# Shaping an antibody Fv to a bacterial SWIM zinc finger protein

How does an antibody grip a surface where oily side chains lie right beside charged ones? That is the problem posed by this target, a bacterial SWIM zinc finger family protein, possibly a single domain of it. The site spreads across helices and loops, mixing phenylalanines and isoleucines with arginines, lysine and glutamates. Covering nonpolar surface pays, but burying a polar group without a partner costs. All structures and outcomes here come from computation, and none from experiment.

Target: MDLMTFIGKSSEANIGKAIREFSFRPPRVEIVEERENLVKAYVSTSEGGNFAVMLSEDTASCGCRDNFQKGEICKHILVLVFHLIKERNP

Starting design: VH: QVQLVESGGGVVQPGRSLRLSCAASGFTVSKNVMHWVRQAPGKGLEWVALIFFTESLKYYSDSVKGRFTISRDNSKNTLYLQLKSLRPDDTAVYYCVGPGFGPNGILEDHWGQGTLVTVSS VL: DIQMTQSPSSLSASIGDRVTITCRASRHIGKFLNWYQHKPGRAPKLLIYETSRLQAGVPSRFSGSGSGTDFTFTISSLQPEDFATYYCQQFMDYAPAFGGGTKVDIK

This is the structural model for those sequences.
């Protein structure tokens, strides 16, 4: 799974929102399942809520309004992506 | 114990280049959002640049965009700021800032001591 | 893009006074505003994050409030060690900006 694909599909605004979540208070990411081409997690951000997020190869989903109703790569998806990048960095 | 130590400041002529370094200990640079902030003499704080976990995500203030480059060397746990085409108004103390989280996720406010860059003819 | 207007630029106050500093953003920034204290020859120190949350080890005489575009920082009873310049900083987007600062002098 190429995590950079999800970033490349994202708007500058949503990237900025996700970067902000890592600035002062860590976002809560609870990994439920992690395989080579599948990650399922719950994500909570500074605005609250606890959203189910899934990454599958080059597709992503989240139960939030921005993804569920608008199809965006929302900040919750990006928080999961950035969390995985952070954990995998040397 | 977290420490950030800047170096590489000095006196240079306009149009020249410098590279600032920030050696970090007690945390991992590549796992944190890292910033440079500067303060010109008699002026306020000015944010300069950041680099994110995703190394290609780098952002700059308009005042330095195109002239400065933020980077890191993960093997040395060191953050850099390459200053090119320096101007007298780039004269400032440059701070390395790494608002990192401790092992238990508690917010930590970490600033280096600063390094002085003076650009004058 | 987001401009931060901080006022006053300087003030003088006596020990024990209530000091109030304001910061206005050019756009709605929610609660994404920090307050820093900066003393000459030292690194800036984060006092308050997310508008009103007190950083660990910071005395309770410091407080912050506001939302959207208008923010207030208060020192309830000024102490000699509070002589400093105070900055607001927005972090609504990835390019945070500082206010111009407020220098607090003791009368």
């Amino acid at each position: 799974m190429d995590l950079m694909t999800f970033i490349g599909k994202s708007s500058e605004a949503n990237i900025g929102k996700a970067i902000r979540e890592f600035s002062f208070r860590p976002p809560r990411v609870e990994i439920v399942e992690e395989r080579e081409n599948l990650v399922k997690a719950y994500v909570s951000t500074s605005e609250g809520g606890n959203f189910a997020v899934m990454l599958s190869e080059d597709t992503a989903s989240c139960g939030c309004r921005d993804n569920f109703q608008k199809g965006e790569i929302c900040k919750h998806i990006l928080v999961l992506v950035f969390h995985l990048i952070k954990e995998r960095n040397p | 114990q977290v420490q950030l130590v800047e170096s590489g400041g000095g006196v240079v002529q306009p149009g020249r280049s410098l590279r600032l370094s920030c050696a970090a200990s007690g945390f991992t640079v590549s796992k944190n959002v890292m910033h440079w902030v500067r303060q010109a003499p008699g002026k306020g704080l000015e944010w300069v640049a950041l680099i994110f976990f995703t190394e290609s995500l780098k952002y700059y203030s308009d005042s330095v965009k195109g002239r400065f480059t933020i980077s890191r060397d993960n093997s040395k746990n060191t953050l850099y700021l390459q200053l090119k085409s320096l101007r007298p108004d780039d004269t400032a103390v440059y701070y390395c800032v790494g608002p990192g989280f401790g092992p238990n996720g508690i917010l930590e406010d970490h600033w280096g001591q600063g390094t002085l860059v003076t650009v004058s003819s | 893009d987001i401009q931060m207007t901080q006022s006053p630029s300087s003030l003088s106050a006596s020990i024990g006074d209530r000091v109030t500093i304001t910061c206005r953003a050019s756009r709605h920034i929610g609660k994404f505003l920090n307050w820093y204290q900066h003393k000459p020859g030292r690194a800036p120190k984060l006092l308050i994050y997310e508008t009103s949350r007190l950083q660990a080890g910071v005395p309770s005489r410091f407080s912050g409030s506001g939302s959207g575009t208008d923010f207030t920082f208060t020192i309830s009873s000024l102490q000699p060690e509070d002589f400093a310049t105070y900055y607001c900083q927005q972090f609504m987007d990835y390019a945070p900006a500082f206010g111009g600062g407020t220098k607090v002098d003791i009368k």

Numbering runs sequentially along each chain, rather than by an antibody scheme. Binder residues carry the prefix VH or VL, and unprefixed residues belong to the target. Each replacement is made on the current lead, the best design so far, and compared with it.

## Trial 1

Problem: Does VL Y94→P disrupt the binder's association with the target?

Solution: No, association is predicted to be promoted. In CDR-L3, the tyrosine hydrogen-bonds to E12. Proline gives up that bond and rests against G16, while VH F101 picks up contact with S23. Glycine has no side chain, so a residue smaller than tyrosine may settle more closely against the helix there. This variant becomes the current lead.

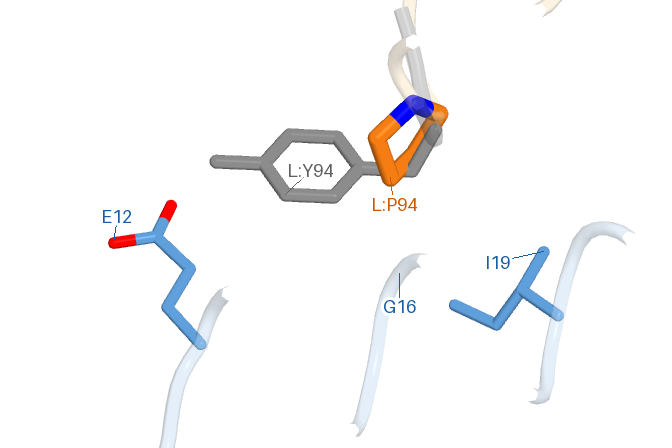
VL Y94→P near E12, G16 and I19, with the old side chain gray, the new one orange and target residues blue. These views use one predicted model apiece and draw its polar contacts as dashes; the text follows the consensus of the predictions, so the two can differ.

## Trial 2

Problem: What's the verdict on VH S30→V?

Solution: Unfavourable, with weaker predicted binding. Both residues touch N89 from CDR-H1 and bond to it through their backbone, but only serine has a hydroxyl to offer the backbone of P90. Losing that hydrogen bond is the likely cost. Elsewhere, VH P99 meets F24 and VH F101 leaves S23. Serine stays.

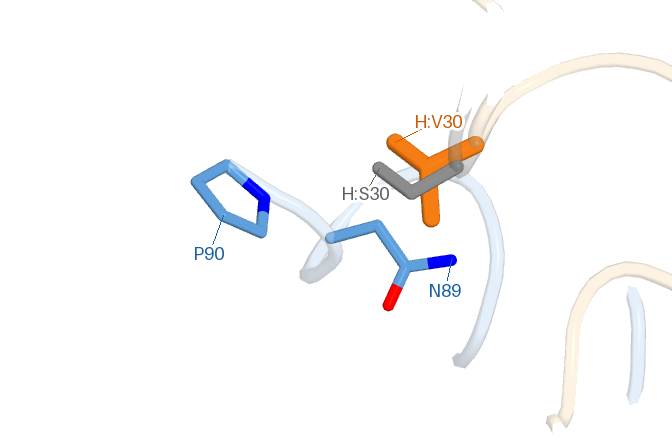
VH S30→V beside N89 and P90.

## Trial 3

Problem: True or false: the VH F53→Y variant would outperform the current lead in binding the target.

Solution: False, it is predicted to underperform by a wide margin. This CDR-H2 phenylalanine lies against F22, F82 and K86, with its backbone bonded to N89. Tyrosine keeps the rest but loses F82, and VL L46 parts from F24. The added hydroxyl finds no partner and probably unseats the ring from its nonpolar surroundings. Phenylalanine stays.

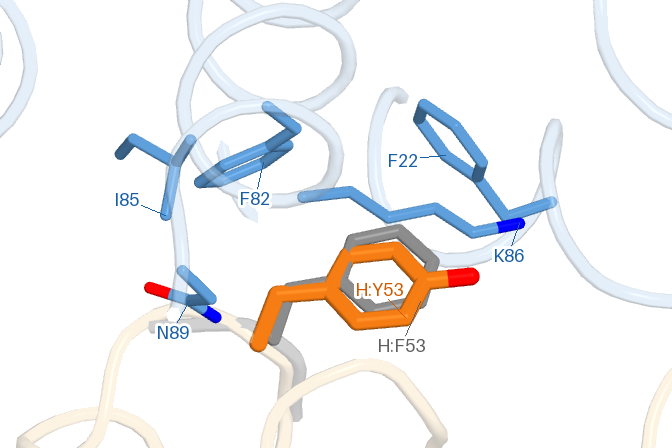
VH F53→Y among F22, F82, I85, K86 and N89.

## Trial 4

Problem: Is VL M92→H affinity-enhancing, affinity-reducing or affinity-neutral?

Solution: Affinity-neutral, the prediction says. This CDR-L3 position hydrogen-bonds to R20 through its backbone, which histidine supplies just as methionine does. The side chain seems to matter little, and the lead keeps methionine.

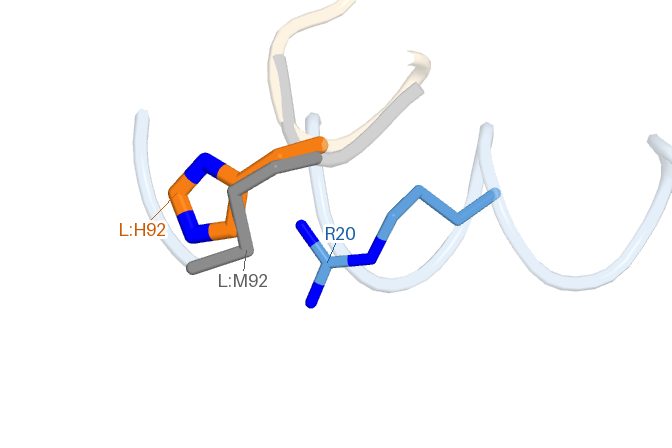
VL M92→H next to R20.

## Trial 5

Problem: Is binding to the target diminished in the VH T54→V variant?

Solution: No; computed binding is enhanced. Threonine, in CDR-H2, touches only M4. Valine has nearly the same shape, with a methyl in place of the hydroxyl, and nestles against M4, I7, F82 and I85. These neighbours are all hydrophobic, which plausibly explains the preference. VH P99 also gains F24, while VH F101 loses S23. Valine joins the current lead.

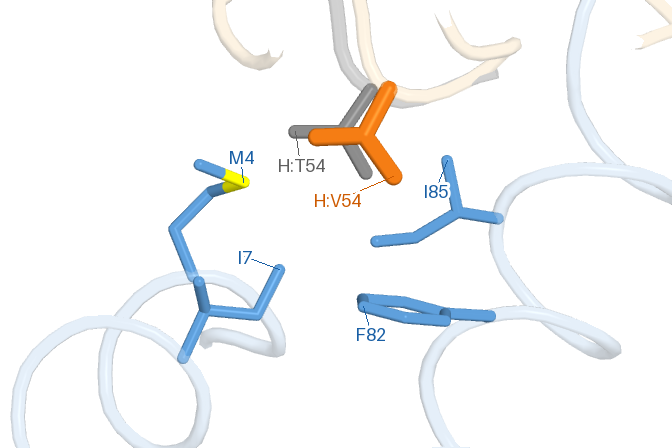
VH T54→V among M4, I7, F82 and I85.

## Trial 6

Problem: Does VH K31→E disrupt association with the target?

Solution: Yes, the model predicts weaker association. The CDR-H1 lysine lies along K86 and N89 and hydrogen-bonds to the N89 backbone. Glutamate might seem a natural partner for K86, yet it makes only a backbone hydrogen bond there, with no salt bridge. VH S30 also loses its bonds to N89 and P90, and VH F53 its bond to N89. New contacts of VL K31 with S46 and VL R53 with R25 apparently cannot repay the damage to this network. Lysine stays.

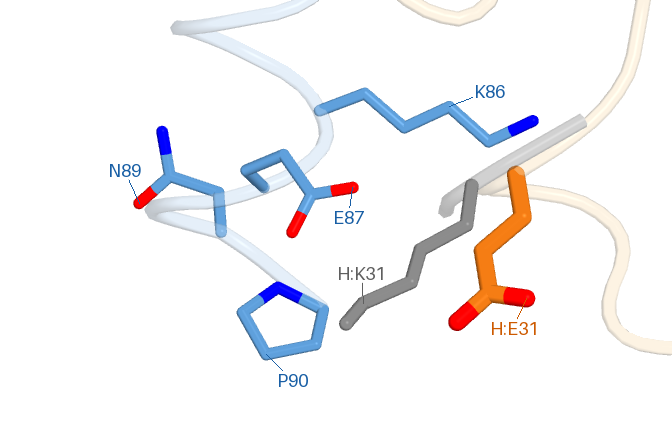
VH K31→E near K86, E87, N89 and P90.

## Trial 7

Problem: What's the verdict on VL F32→Y?

Solution: Favourable: predicted binding improves. The CDR-L1 ring still lies against R20, and tyrosine adds a hydrogen bond to S46. Compare VH position 53, where the same hydroxyl goes unpaired. Here it has a partner, which probably accounts for the gain. Tyrosine is carried forward.

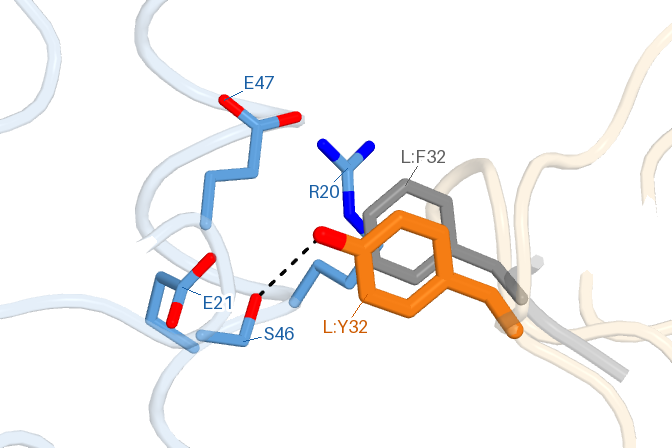
VL F32→Y near R20, E21, S46 and E47.

## Trial 8

Problem: True or false: the VH G105→D variant would outperform the current lead.

Solution: False, the two are expected to roughly tie. Glycine in CDR-H3 only grazes P26, whereas aspartate rests against it. A carboxylate has little to gain from a proline ring, so the extra contact may be worth little. Glycine stays.

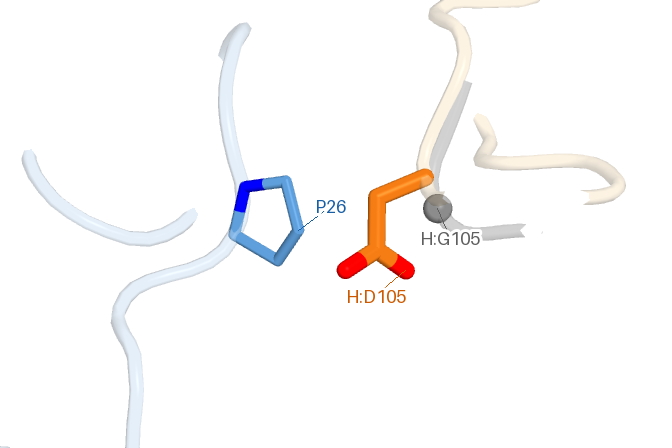
VH G105→D beside P26.

## Trial 9

Problem: The lead now carries VH V54 and VL Y32. In this setting, is VH F53→Y affinity-enhancing, affinity-reducing or affinity-neutral?

Solution: Affinity-reducing, by prediction. Tyrosine again holds F22, K86 and the backbone bond to N89 while losing F82. Among other shifts, VH K31 leaves K86, VH P99 leaves F24 and VH S30 gains packing on N89. Losing F82 in both settings strengthens the inference that this spot suits an unsubstituted ring. The lead is unchanged.

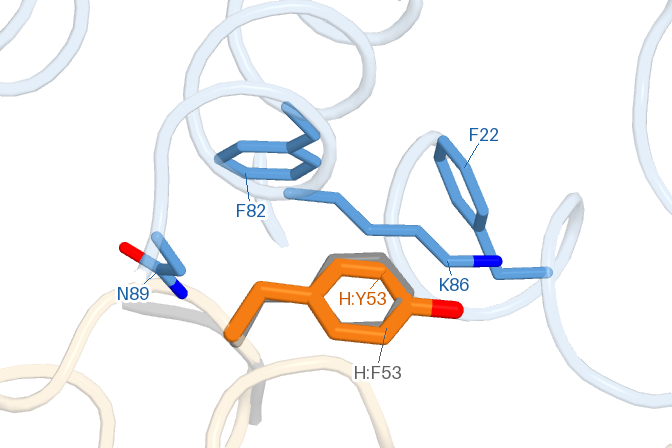
VH F53→Y among F22, F82, K86 and N89.

## Trial 10

Problem: Is binding diminished in the VL P94→Q variant?

Solution: No, modelled binding is about the same. Glutamine touches G16 as proline does, and VH Y59 gains a hydrogen bond to E12. Proline's rigid ring therefore seems dispensable. Both residues are less bulky than the original tyrosine and both meet G16, which may be what counts. Proline stays.

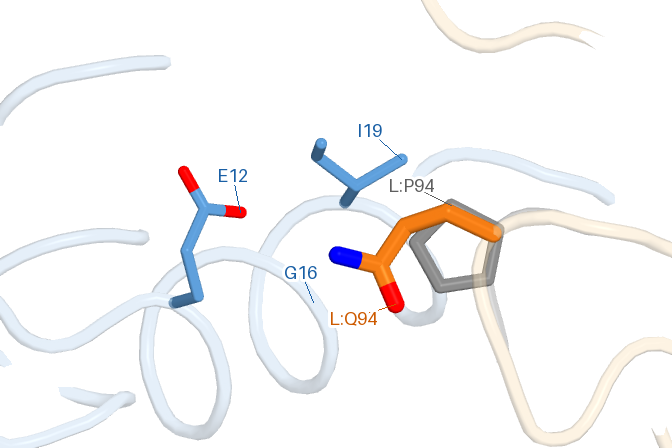
VL P94→Q near E12, G16 and I19.

## Trial 11

Problem: Does VH I106→L disrupt association with the target?

Solution: No, predicted association is essentially unaffected. Neither residue makes lasting contact with the target from this CDR-H3 position, so exchanging hydrophobic isomers has little to alter. Isoleucine stays.

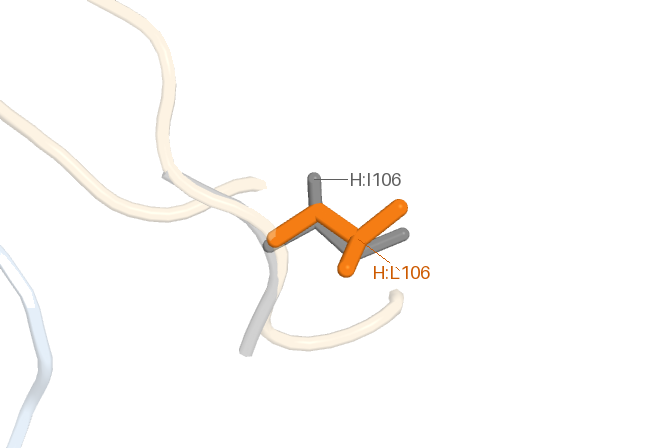
VH I106→L, with no target residue near enough to be drawn.

## Trial 12

Problem: What's the verdict on VL E50→L?

Solution: Unfavourable, with much weaker predicted binding. The CDR-L2 glutamate forms a salt bridge with R25. Leucine trades it for contact with F24, while VH P99 loses F24 and VL K31 moves away from R25. In the lead, the positive VL K31 and VL R53 both sit near R25, so the glutamate probably also offsets that crowding of like charges. It stays.

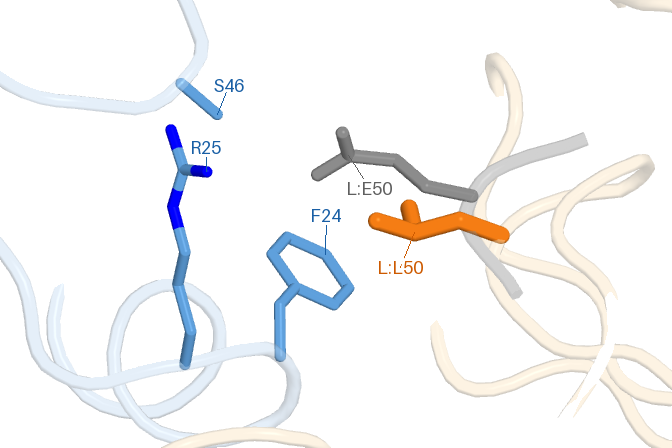
VL E50→L near F24, R25 and S46.

## Trial 13

Problem: True or false: the VH V33→L variant would outperform the current lead.

Solution: False, the prediction is a near tie. Valine in CDR-H1 brushes F22, and leucine instead brushes I19 and S23. One glancing contact seems as good as another, and valine stays.

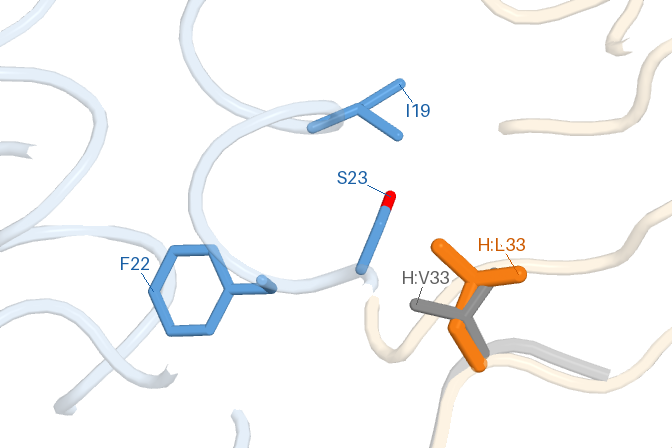
VH V33→L near I19, F22 and S23.

## Trial 14

Problem: Is VL Q89→M affinity-enhancing, affinity-reducing or affinity-neutral?

Solution: Affinity-neutral, as computed. Glutamine in CDR-L3 scarcely reaches F24, while methionine packs against it. The pairing looks chemically sensible, and the contacts do not explain why it brings no clear gain. Glutamine stays.

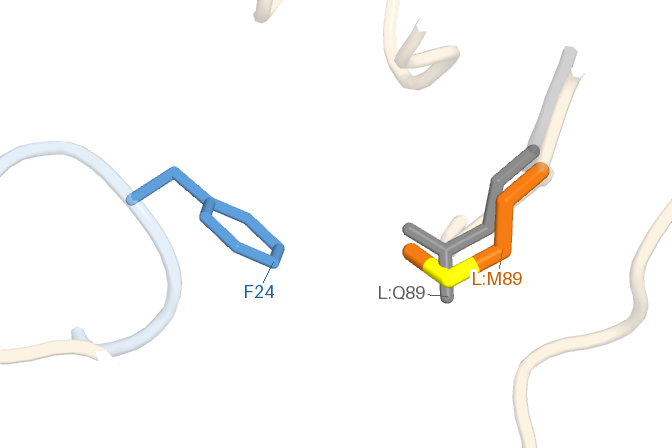
VL Q89→M beside F24.

## Trial 15

Problem: Is binding diminished in the VL Y32→L variant?

Solution: Yes, predicted binding is greatly diminished. Leucine still touches R20 but cannot hydrogen-bond to S46. VH F101 gains F22 and S23, while VH K31 loses its bond to N89, VH P99 leaves F24 and VL K31 leaves R25. Phenylalanine also lacks the S46 bond, so the size of this drop suggests that the flat aromatic face against arginine matters too. Tyrosine stays.

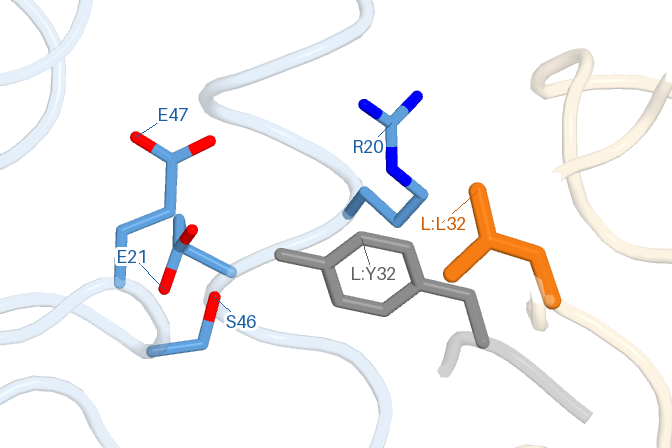
VL Y32→L near R20, E21, S46 and E47.

## The resulting design

The best design combines VL Y94→P/VH T54→V/VL F32→Y. It is predicted to bind far better than the starting design, and its interface is modelled with confidence.

Final design: VH: QVQLVESGGGVVQPGRSLRLSCAASGFTVSKNVMHWVRQAPGKGLEWVALIFFVESLKYYSDSVKGRFTISRDNSKNTLYLQLKSLRPDDTAVYYCVGPGFGPNGILEDHWGQGTLVTVSS VL: DIQMTQSPSSLSASIGDRVTITCRASRHIGKYLNWYQHKPGRAPKLLIYETSRLQAGVPSRFSGSGSGTDFTFTISSLQPEDFATYYCQQFMDPAPAFGGGTKVDIK

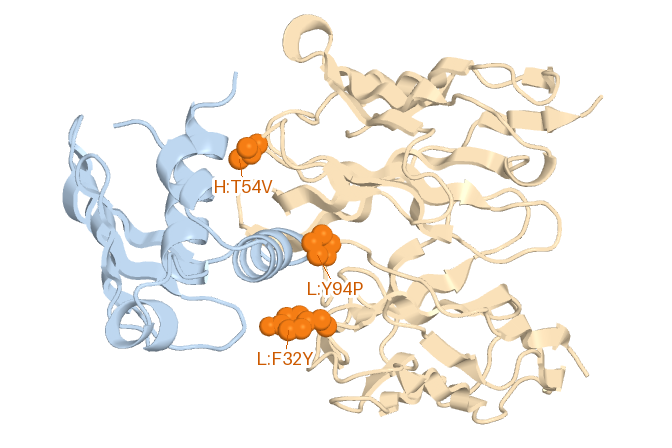
The final complex, with the target pale blue, the binder pale orange and side chains that differ from the start as orange spheres.

## What this target wants

The predictions favour nonpolar side chains against the helical patch around F22 and F82: phenylalanine at VH 53 and valine at VH 54, which also reaches M4, I7 and I85. VH F52, VH L57 and VH Y59 extend that packing, while VH P99, VH F101, VH L107, VL Y49 and VL F91 help surround F24, though these positions go untested.

At the polar parts of the site, the predictions favour specific partners: VH S30 and VH K31 for N89 and P90, VL E50 for R25, and VL Y32, with its ring on R20 and its hydroxyl on S46. Facing G16, VL 94 does better with proline or glutamine than with tyrosine.

They argue against a hydroxyl at VH 53 or VH 54, a charge reversal at VH 31, and aliphatic replacements at VH 30, VL 32 or VL 50. Added contact alone, as at VH 105 or VL 89, brings no clear predicted gain.